Biochemist: A phenylalanine stands out among the mostly polar residues of this site on a bacterial SinR family protein.

The target sequence is: MTVYCVSYDLNKHGQNYGALYQELKNSFSWAHPLDSTWLISTSESAQQLTNRLRSHLDNNDTLLVIKVTSDYAGWLNQEQWNWLRNNI

The starting design, a 91-residue helical minibinder, is: SNNYNSREGRRRAKRYIRMAKRLIRDVKRALREGKHLSAEERQELRDILDSAEKELKALREYLDKPVKKQNLKNLEKMIKRFIKELKEITA

In silico complex, binder last:
């Protein structure tokens, strides 16, 4: 599996965050450490994951998918660090 | 985690292993025989191939370590999605 950091900026009115959240959860494994940032473990490439998520976004939204490598750091709780250790 | 769910999960995993192997074979054939595929479509097929290999590995690990917290349903959904995508690319 590959781990991606997924970040988005969803513009106002008519947004269906629930459908996007459900699609993110339709991954092998996931964590939601920040309001607009998820960690996704999947067999997909970055382009495949982007295509799967983009179907729930409109032209005013922004979506970024970046592969996570072993060189990462942050200020997270223990559950989130455990997730990274088990999935990277 | 209970024995019944583990046994049924193993049976489902074996079925999806066969489906993943067939998907991999069909994608490889499409890459060999696809005379009119664009460069983008060829890359989509290569991505599906790489993804299907990863799904197959995860399904086999499920059989070896049934106590792992893997979500068999999500593995199954991804295999089905890739089969559909192959059909759409090669239609």
């Amino acid at each position: 599996m590959t781990v991606y950091c997924v970040s988005y900026d969803l513009n106002k009115h008519g947004q269906n965050y629930g459908a996007l959240y459900q699609e993110l959860k339709n991954s092998f494994s996931w964590a939601h450490p920040l309001d607009s940032t998820w960690l996704i473990s999947t067999s997909e490439s970055a382009q495949q994951l982007t295509n799967r998520l983009r179907s729930h976004l409109d032209n005013n939204d922004t979506l970024l998918v970046i592969k996570v490598t072993s060189d990462y750091a942050g200020w997270l709780n223990q559950e989130q660090w455990n997730w990274l250790r088990n999935n990277i | 985690s209970n024995n019944y769910n583990s046994r049924e999960g193993r049976r489902r995993a074996k079925r999806y292993i066969r489906m993943a192997k067939r998907l991999i074979r069909d994608v490889k054939r499409a890459l060999r025989e696809g005379k009119h595929l664009s460069a983008e479509e060829r890359q989509e097929l290569r991505d599906i191939l790489d993804s299907a290999e990863k799904e197959l590995k995860a399904l086999r690990e499920y059989l070896d370590k049934p106590v792992k917290k893997q979500n068999l349903k999500n593995l199954e959904k991804m295999i089905k999605r890739f089969i559909k995508e192959l059909k759409e690319i090669t239609a």

Structural biologist: Every structure and outcome here comes from computation rather than experiment. Each candidate is built on, and compared with, the best design so far, which I call the reference.

Biochemist: What is your verdict on the binder replacement S51T: a help, a hindrance, or neither?

Structural biologist: A large hindrance, by prediction. In helix 2, S51 rests against target S43 and hydrogen-bonds to its backbone and to target Q48. Threonine's extra methyl may crowd this spot, but the candidate cannot be placed reliably on the target, so its contacts are unknown.

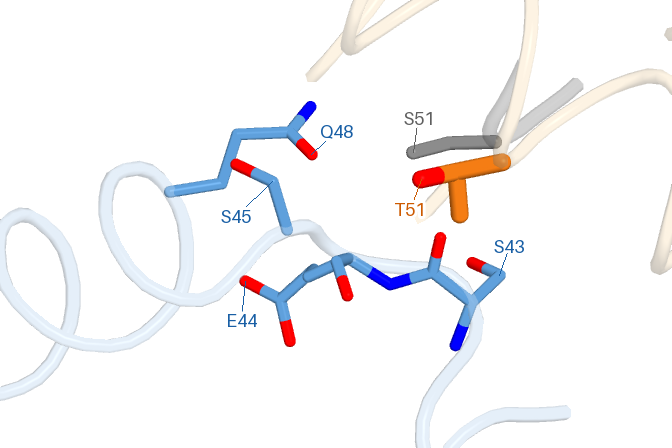
S51T is laid onto the earlier pose, with the old side chain gray, the new one orange and target S43, E44, S45 and Q48 blue. Throughout, dashed lines are the polar contacts of just the one model drawn; the text counts only contacts that most of the models share.

Biochemist: What would you expect V67M with F82N to do to binding?

Structural biologist: Probably strengthen it greatly, and this becomes the reference. In a binder loop, V67 has no lasting contact, whereas the longer M67 reaches target F28. In helix 3, F82 lies against target E44, while N82 only grazes target Q48. Covering an aromatic ring and removing a greasy group from beside a charge could both help, but neither replacement is tested alone.

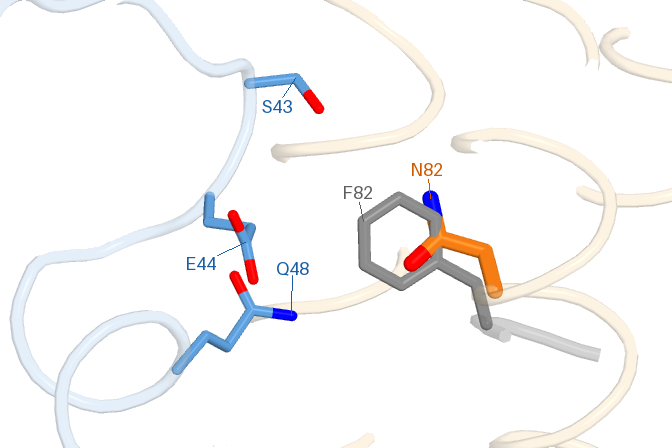
F82N is shown with target S43, E44 and Q48.

Biochemist: Is binding diminished in the N71Q candidate?

Structural biologist: No, it is predicted to be much enhanced, and Q71 joins M67 and N82 in the reference. N71, in helix 3, already leans on target F28. Glutamine keeps that contact and adds a hydrogen bond to the F28 backbone, probably because its extra methylene brings the amide within reach.

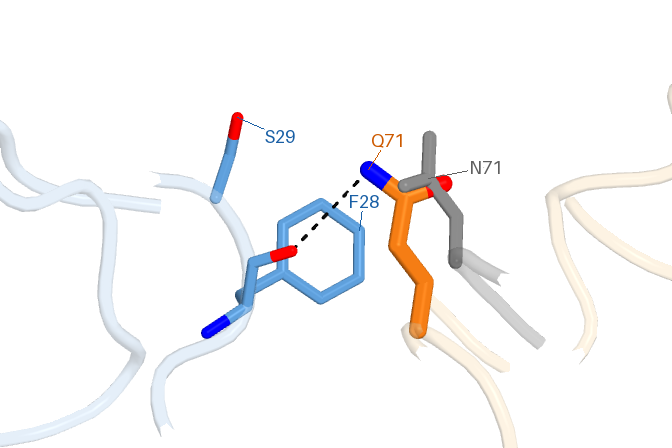
N71Q is shown with target F28 and S29.

Biochemist: Is K54S an improvement or a regression?

Structural biologist: A large predicted regression. K54, in helix 2, hydrogen-bonds to target T2 and lies along target S43. Serine still touches S43 but bonds to the backbone of target M1 instead. It seems too short to reach T2, and the substitute bond apparently does not compensate.

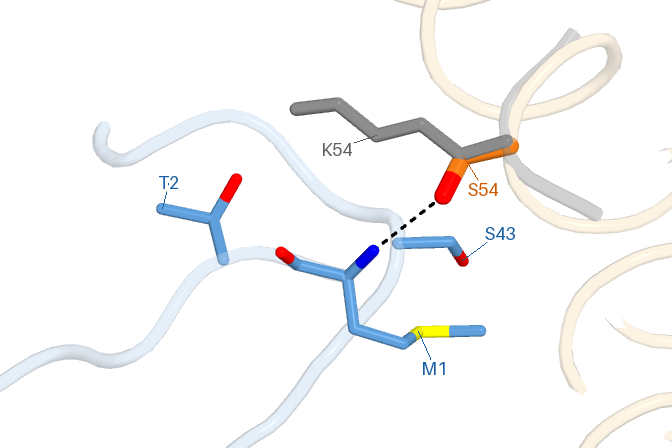
K54S is shown with target M1, T2 and S43.

Biochemist: Would Q71E with L75I hurt how the binder sticks?

Structural biologist: Yes, it's predicted to hurt badly. Both helix 3 positions still touch target F28, and I75 also meets target M1, but E71 loses the bond to the F28 backbone. Charged glutamate cannot donate a hydrogen bond as glutamine does, which may explain the result, though isoleucine could share the blame.

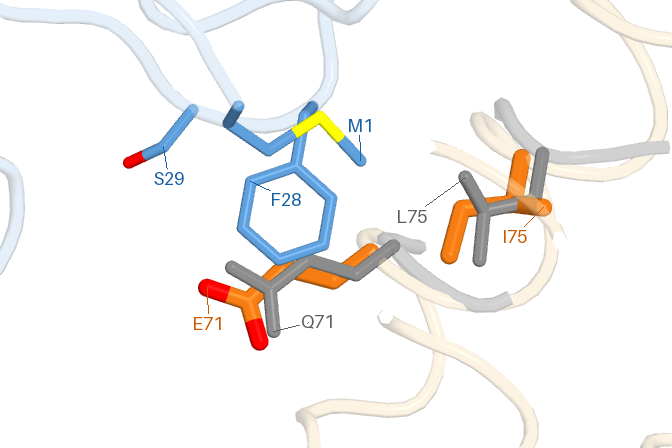
Q71E and L75I are shown with target M1, F28 and S29.

Biochemist: In the model, does E55R tighten or loosen the complex?

Structural biologist: It loosens it greatly. E55, in helix 2, sits against target S43 and hydrogen-bonds to it. Arginine is longer, oppositely charged and a donor rather than an acceptor. Any of these could matter, but no trustworthy arrangement of the complex emerges to show which.

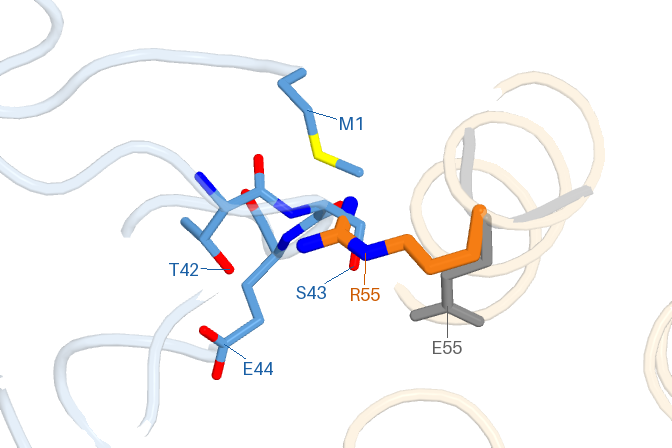
E55R is laid onto the earlier pose beside target M1, T42, S43 and E44.

Biochemist: And your verdict on E55L: help, hindrance, or neither?

Structural biologist: A major hindrance in the model. Leucine still touches target S43 but cannot hydrogen-bond to it, and binder Q71 and N74 lose their bonds to the backbone of target F28. Together with arginine, this suggests that the position needs an acceptor as well as bulk.

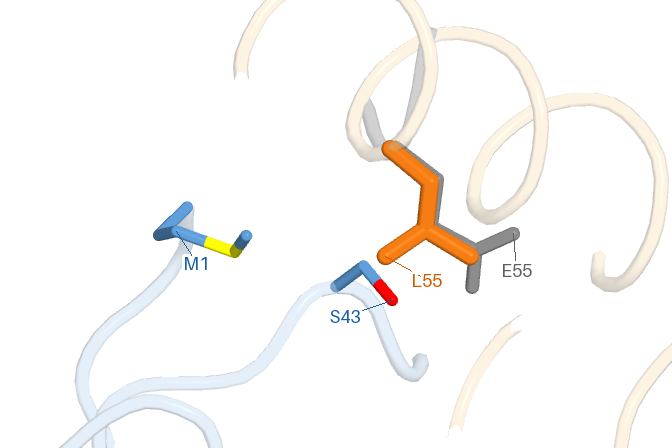
E55L is shown with target M1 and S43.

Biochemist: What would you expect from A58L?

Structural biologist: I'd expect much weaker binding. A58, in helix 2, just brushes target M1. Leucine presses against target M1 and F28, but binder M67 loses its contact with F28, and binder N74 loses its bonds to the target backbone at N26 and F28. The added bulk may displace better interactions.

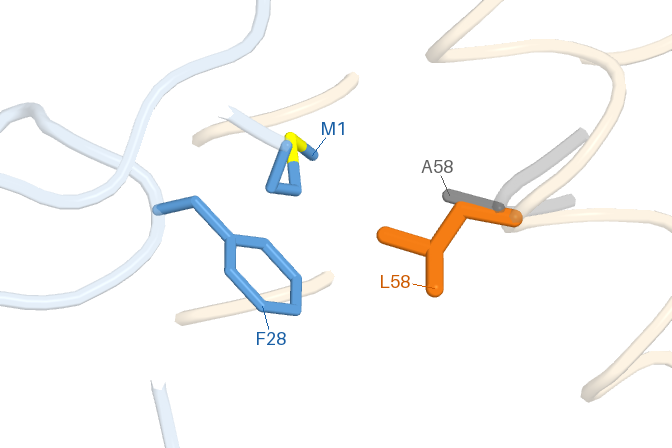
A58L is shown with target M1 and F28.

Biochemist: Is binding diminished with S51N and L75M together?

Structural biologist: Yes, sharply, by prediction. Asparagine touches target S43 without serine's hydrogen bonds to its backbone and side chain. The bonds from binder D47 to target S45 and from binder K54 to target T2 also go. Binder M75 keeps target F28 and adds target M1. I suspect the disturbance along helix 2, but cannot separate the replacements.

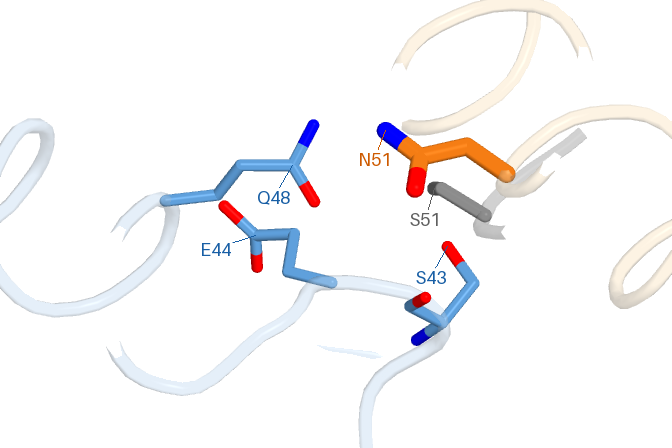
S51N is shown with target S43, E44 and Q48.

Biochemist: Is K77T an improvement or a regression against the reference?

Structural biologist: Neither; it is predicted to perform on par, and the reference keeps lysine. There, K77 in helix 3 hydrogen-bonds to target N26, while threonine makes no persistent contact. That bond appears dispensable, perhaps because water satisfies these polar groups about as well.

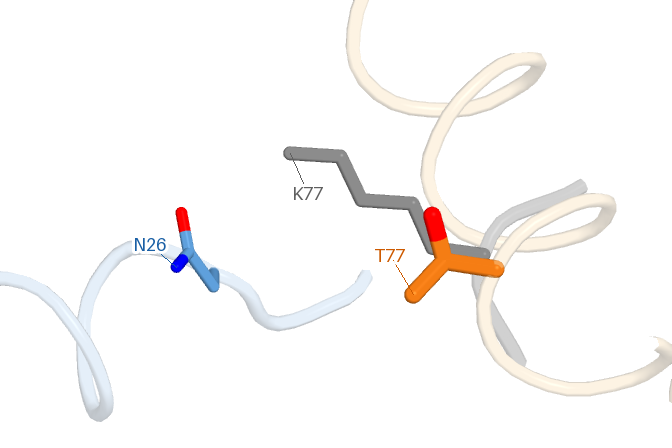
K77T is shown with target N26.

Biochemist: Would I48V hurt binding?

Structural biologist: Yes, it's predicted to hurt. Either residue at this helix 2 position only skims target Q48, so the direct contacts don't explain it. Binder Q71 and N74 lose their bonds to the backbone of target F28, hinting that the smaller side chain alters how the helices sit.

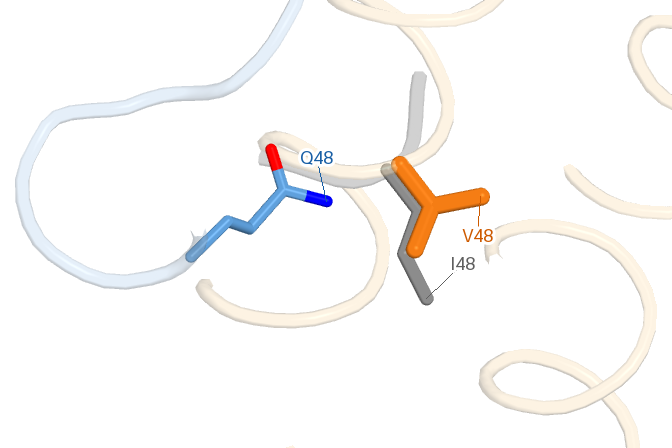
I48V is shown with target Q48.

Biochemist: On the present reference, does S51T tighten or loosen the modelled complex?

Structural biologist: It loosens it greatly. Threonine keeps the bond to the backbone of target S43 and gains one to target Q48, but loses the bond to the S43 side chain. Binder D47 also parts from target S45, and binder M67 from target F28. A new salt bridge between binder R81 and target E44 does not rescue it. As with asparagine, the spot seems too snug for more than serine.

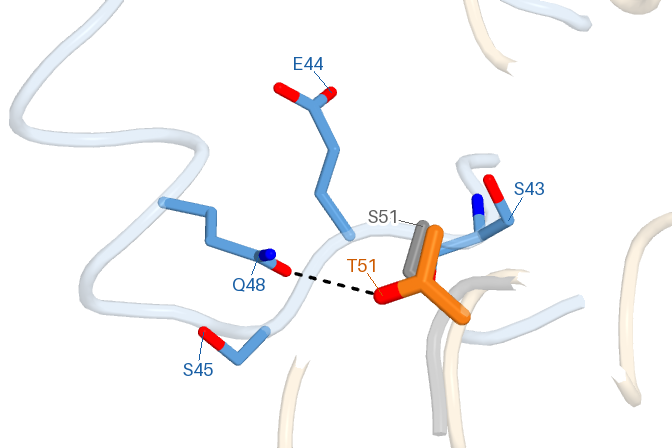
S51T is shown with target S43, E44, S45 and Q48.

Biochemist: Is K54D with Q70K a help, a hindrance, or neither?

Structural biologist: A severe predicted hindrance. Aspartate, like serine at position 54, trades the bond to target T2 for one to the backbone of target M1. In helix 3, Q70 has no stable contact, and K70 merely grazes target W30. Losing lysine's reach is the likelier cause, although this pair cannot establish that.

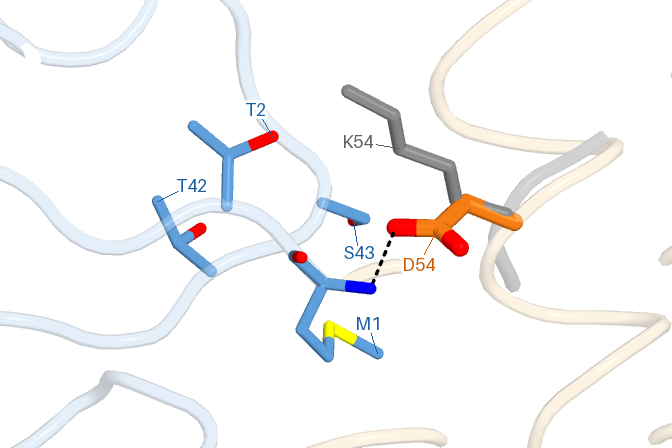
K54D is shown with target M1, T2, T42 and S43.

Biochemist: What should D47T do to binding strength, if anything?

Structural biologist: It is expected to weaken it considerably. D47, in helix 2, hydrogen-bonds to target S45 and nestles against both it and target Q48. Threonine retains only the Q48 contact, so its hydroxyl appears unable to stand in for the carboxylate.

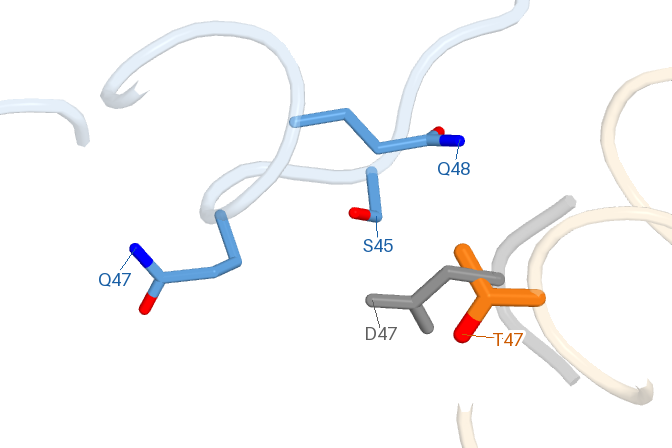
D47T is shown with target S45, Q47 and Q48.

Biochemist: Is binding diminished in the candidate with E8R and Q70K?

Structural biologist: Yes, predicted binding is diminished. Neither position 8 in helix 1 nor position 70 in helix 3 holds a steady target contact, before or after, so contacts offer no explanation. Both replacements make the binder more positive, but any role for that is conjecture.

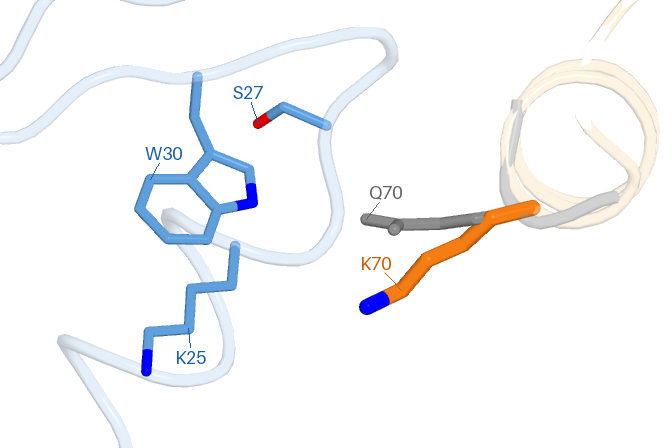
Q70K is shown with target K25, S27 and W30.

Biochemist: Is K54Y an improvement or a regression?

Structural biologist: A steep regression in the model. Tyrosine stays against target S43 but makes no bond to target T2. Serine, aspartate and tyrosine all lose that bond and the positive charge, which suggests that lysine's amine on a flexible stalk is what suits this position.

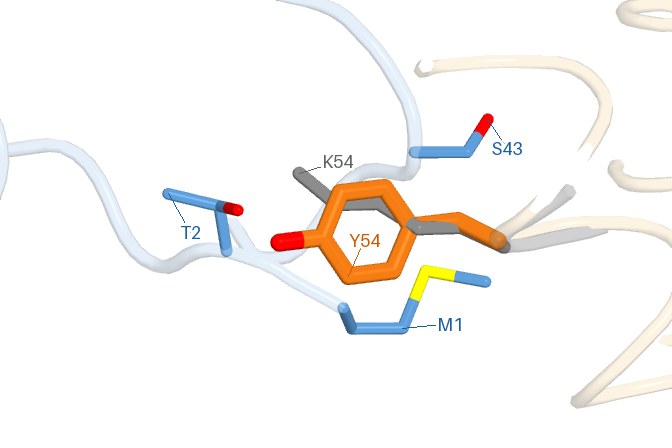
K54Y is shown with target M1, T2 and S43.

Biochemist: Would E55M with Q71K hurt the binder's hold?

Structural biologist: Yes, it's predicted to hurt a great deal. M55 scarcely reaches target S43 and lacks glutamate's hydrogen bond. K71 remains against target F28 but loses the bond to its backbone. Either loss could contribute, since similar length does not preserve polar chemistry.

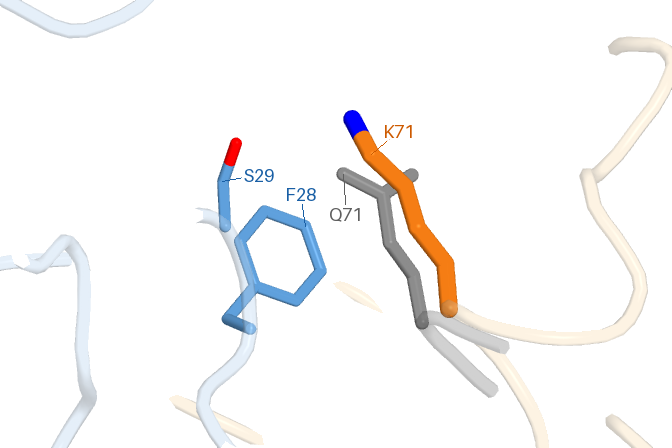
Q71K is shown with target F28 and S29.

Biochemist: Does A58S with R81Y tighten or loosen the modelled complex?

Structural biologist: It loosens it substantially. S58, like alanine, hardly touches target M1. In helix 3, R81 lies against target R52 despite their like charges, whereas tyrosine only brushes it. Binder N82 also loses a hydrogen bond that it makes to target Q48 in the reference. Those losses may matter, but neither replacement can be singled out.

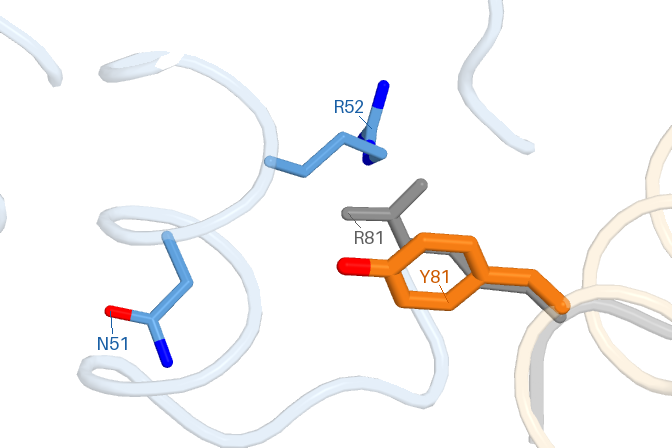
R81Y is shown with target N51 and R52.

Biochemist: Which design comes out best overall?

Structural biologist: The one carrying V67M, N71Q and F82N. Its interface is confidently modelled, and it is predicted to bind far better than the start.

Its sequence is: SNNYNSREGRRRAKRYIRMAKRLIRDVKRALREGKHLSAEERQELRDILDSAEKELKALREYLDKPMKKQQLKNLEKMIKRNIKELKEITA

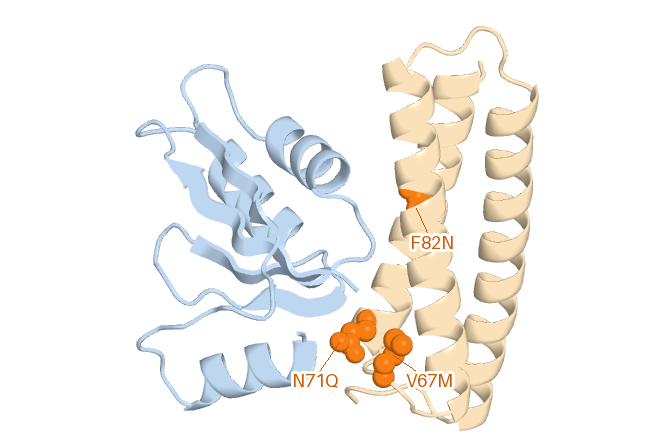
The whole final complex is shown with the target pale blue, the binder pale orange and the side chains that differ from the start as orange spheres.

Biochemist: So what does this target want from a binder?

Structural biologist: The predictions favor closely fitted polar side chains on helix 2: aspartate at 47 for target S45, a small serine at 51 and glutamate at 55 for target S43, and lysine at 54 for target T2. They also favor surrounding target F28 with the binder's hydrophobic M67 and L75, while the amides of Q71 and N74 bond to the target backbone there. Binder M78, R81 and N82 complete the interface against target E44, R52 and Q48, respectively, and position 77 tolerates threonine.

They disfavor enlarging serine 51, putting leucine at 58, trimming isoleucine 48, or giving up the hydrogen bonds at 47, 54, 55 and 71. In these models, a side chain that merely touches the right target residue seldom replaces one that also hydrogen-bonds to it.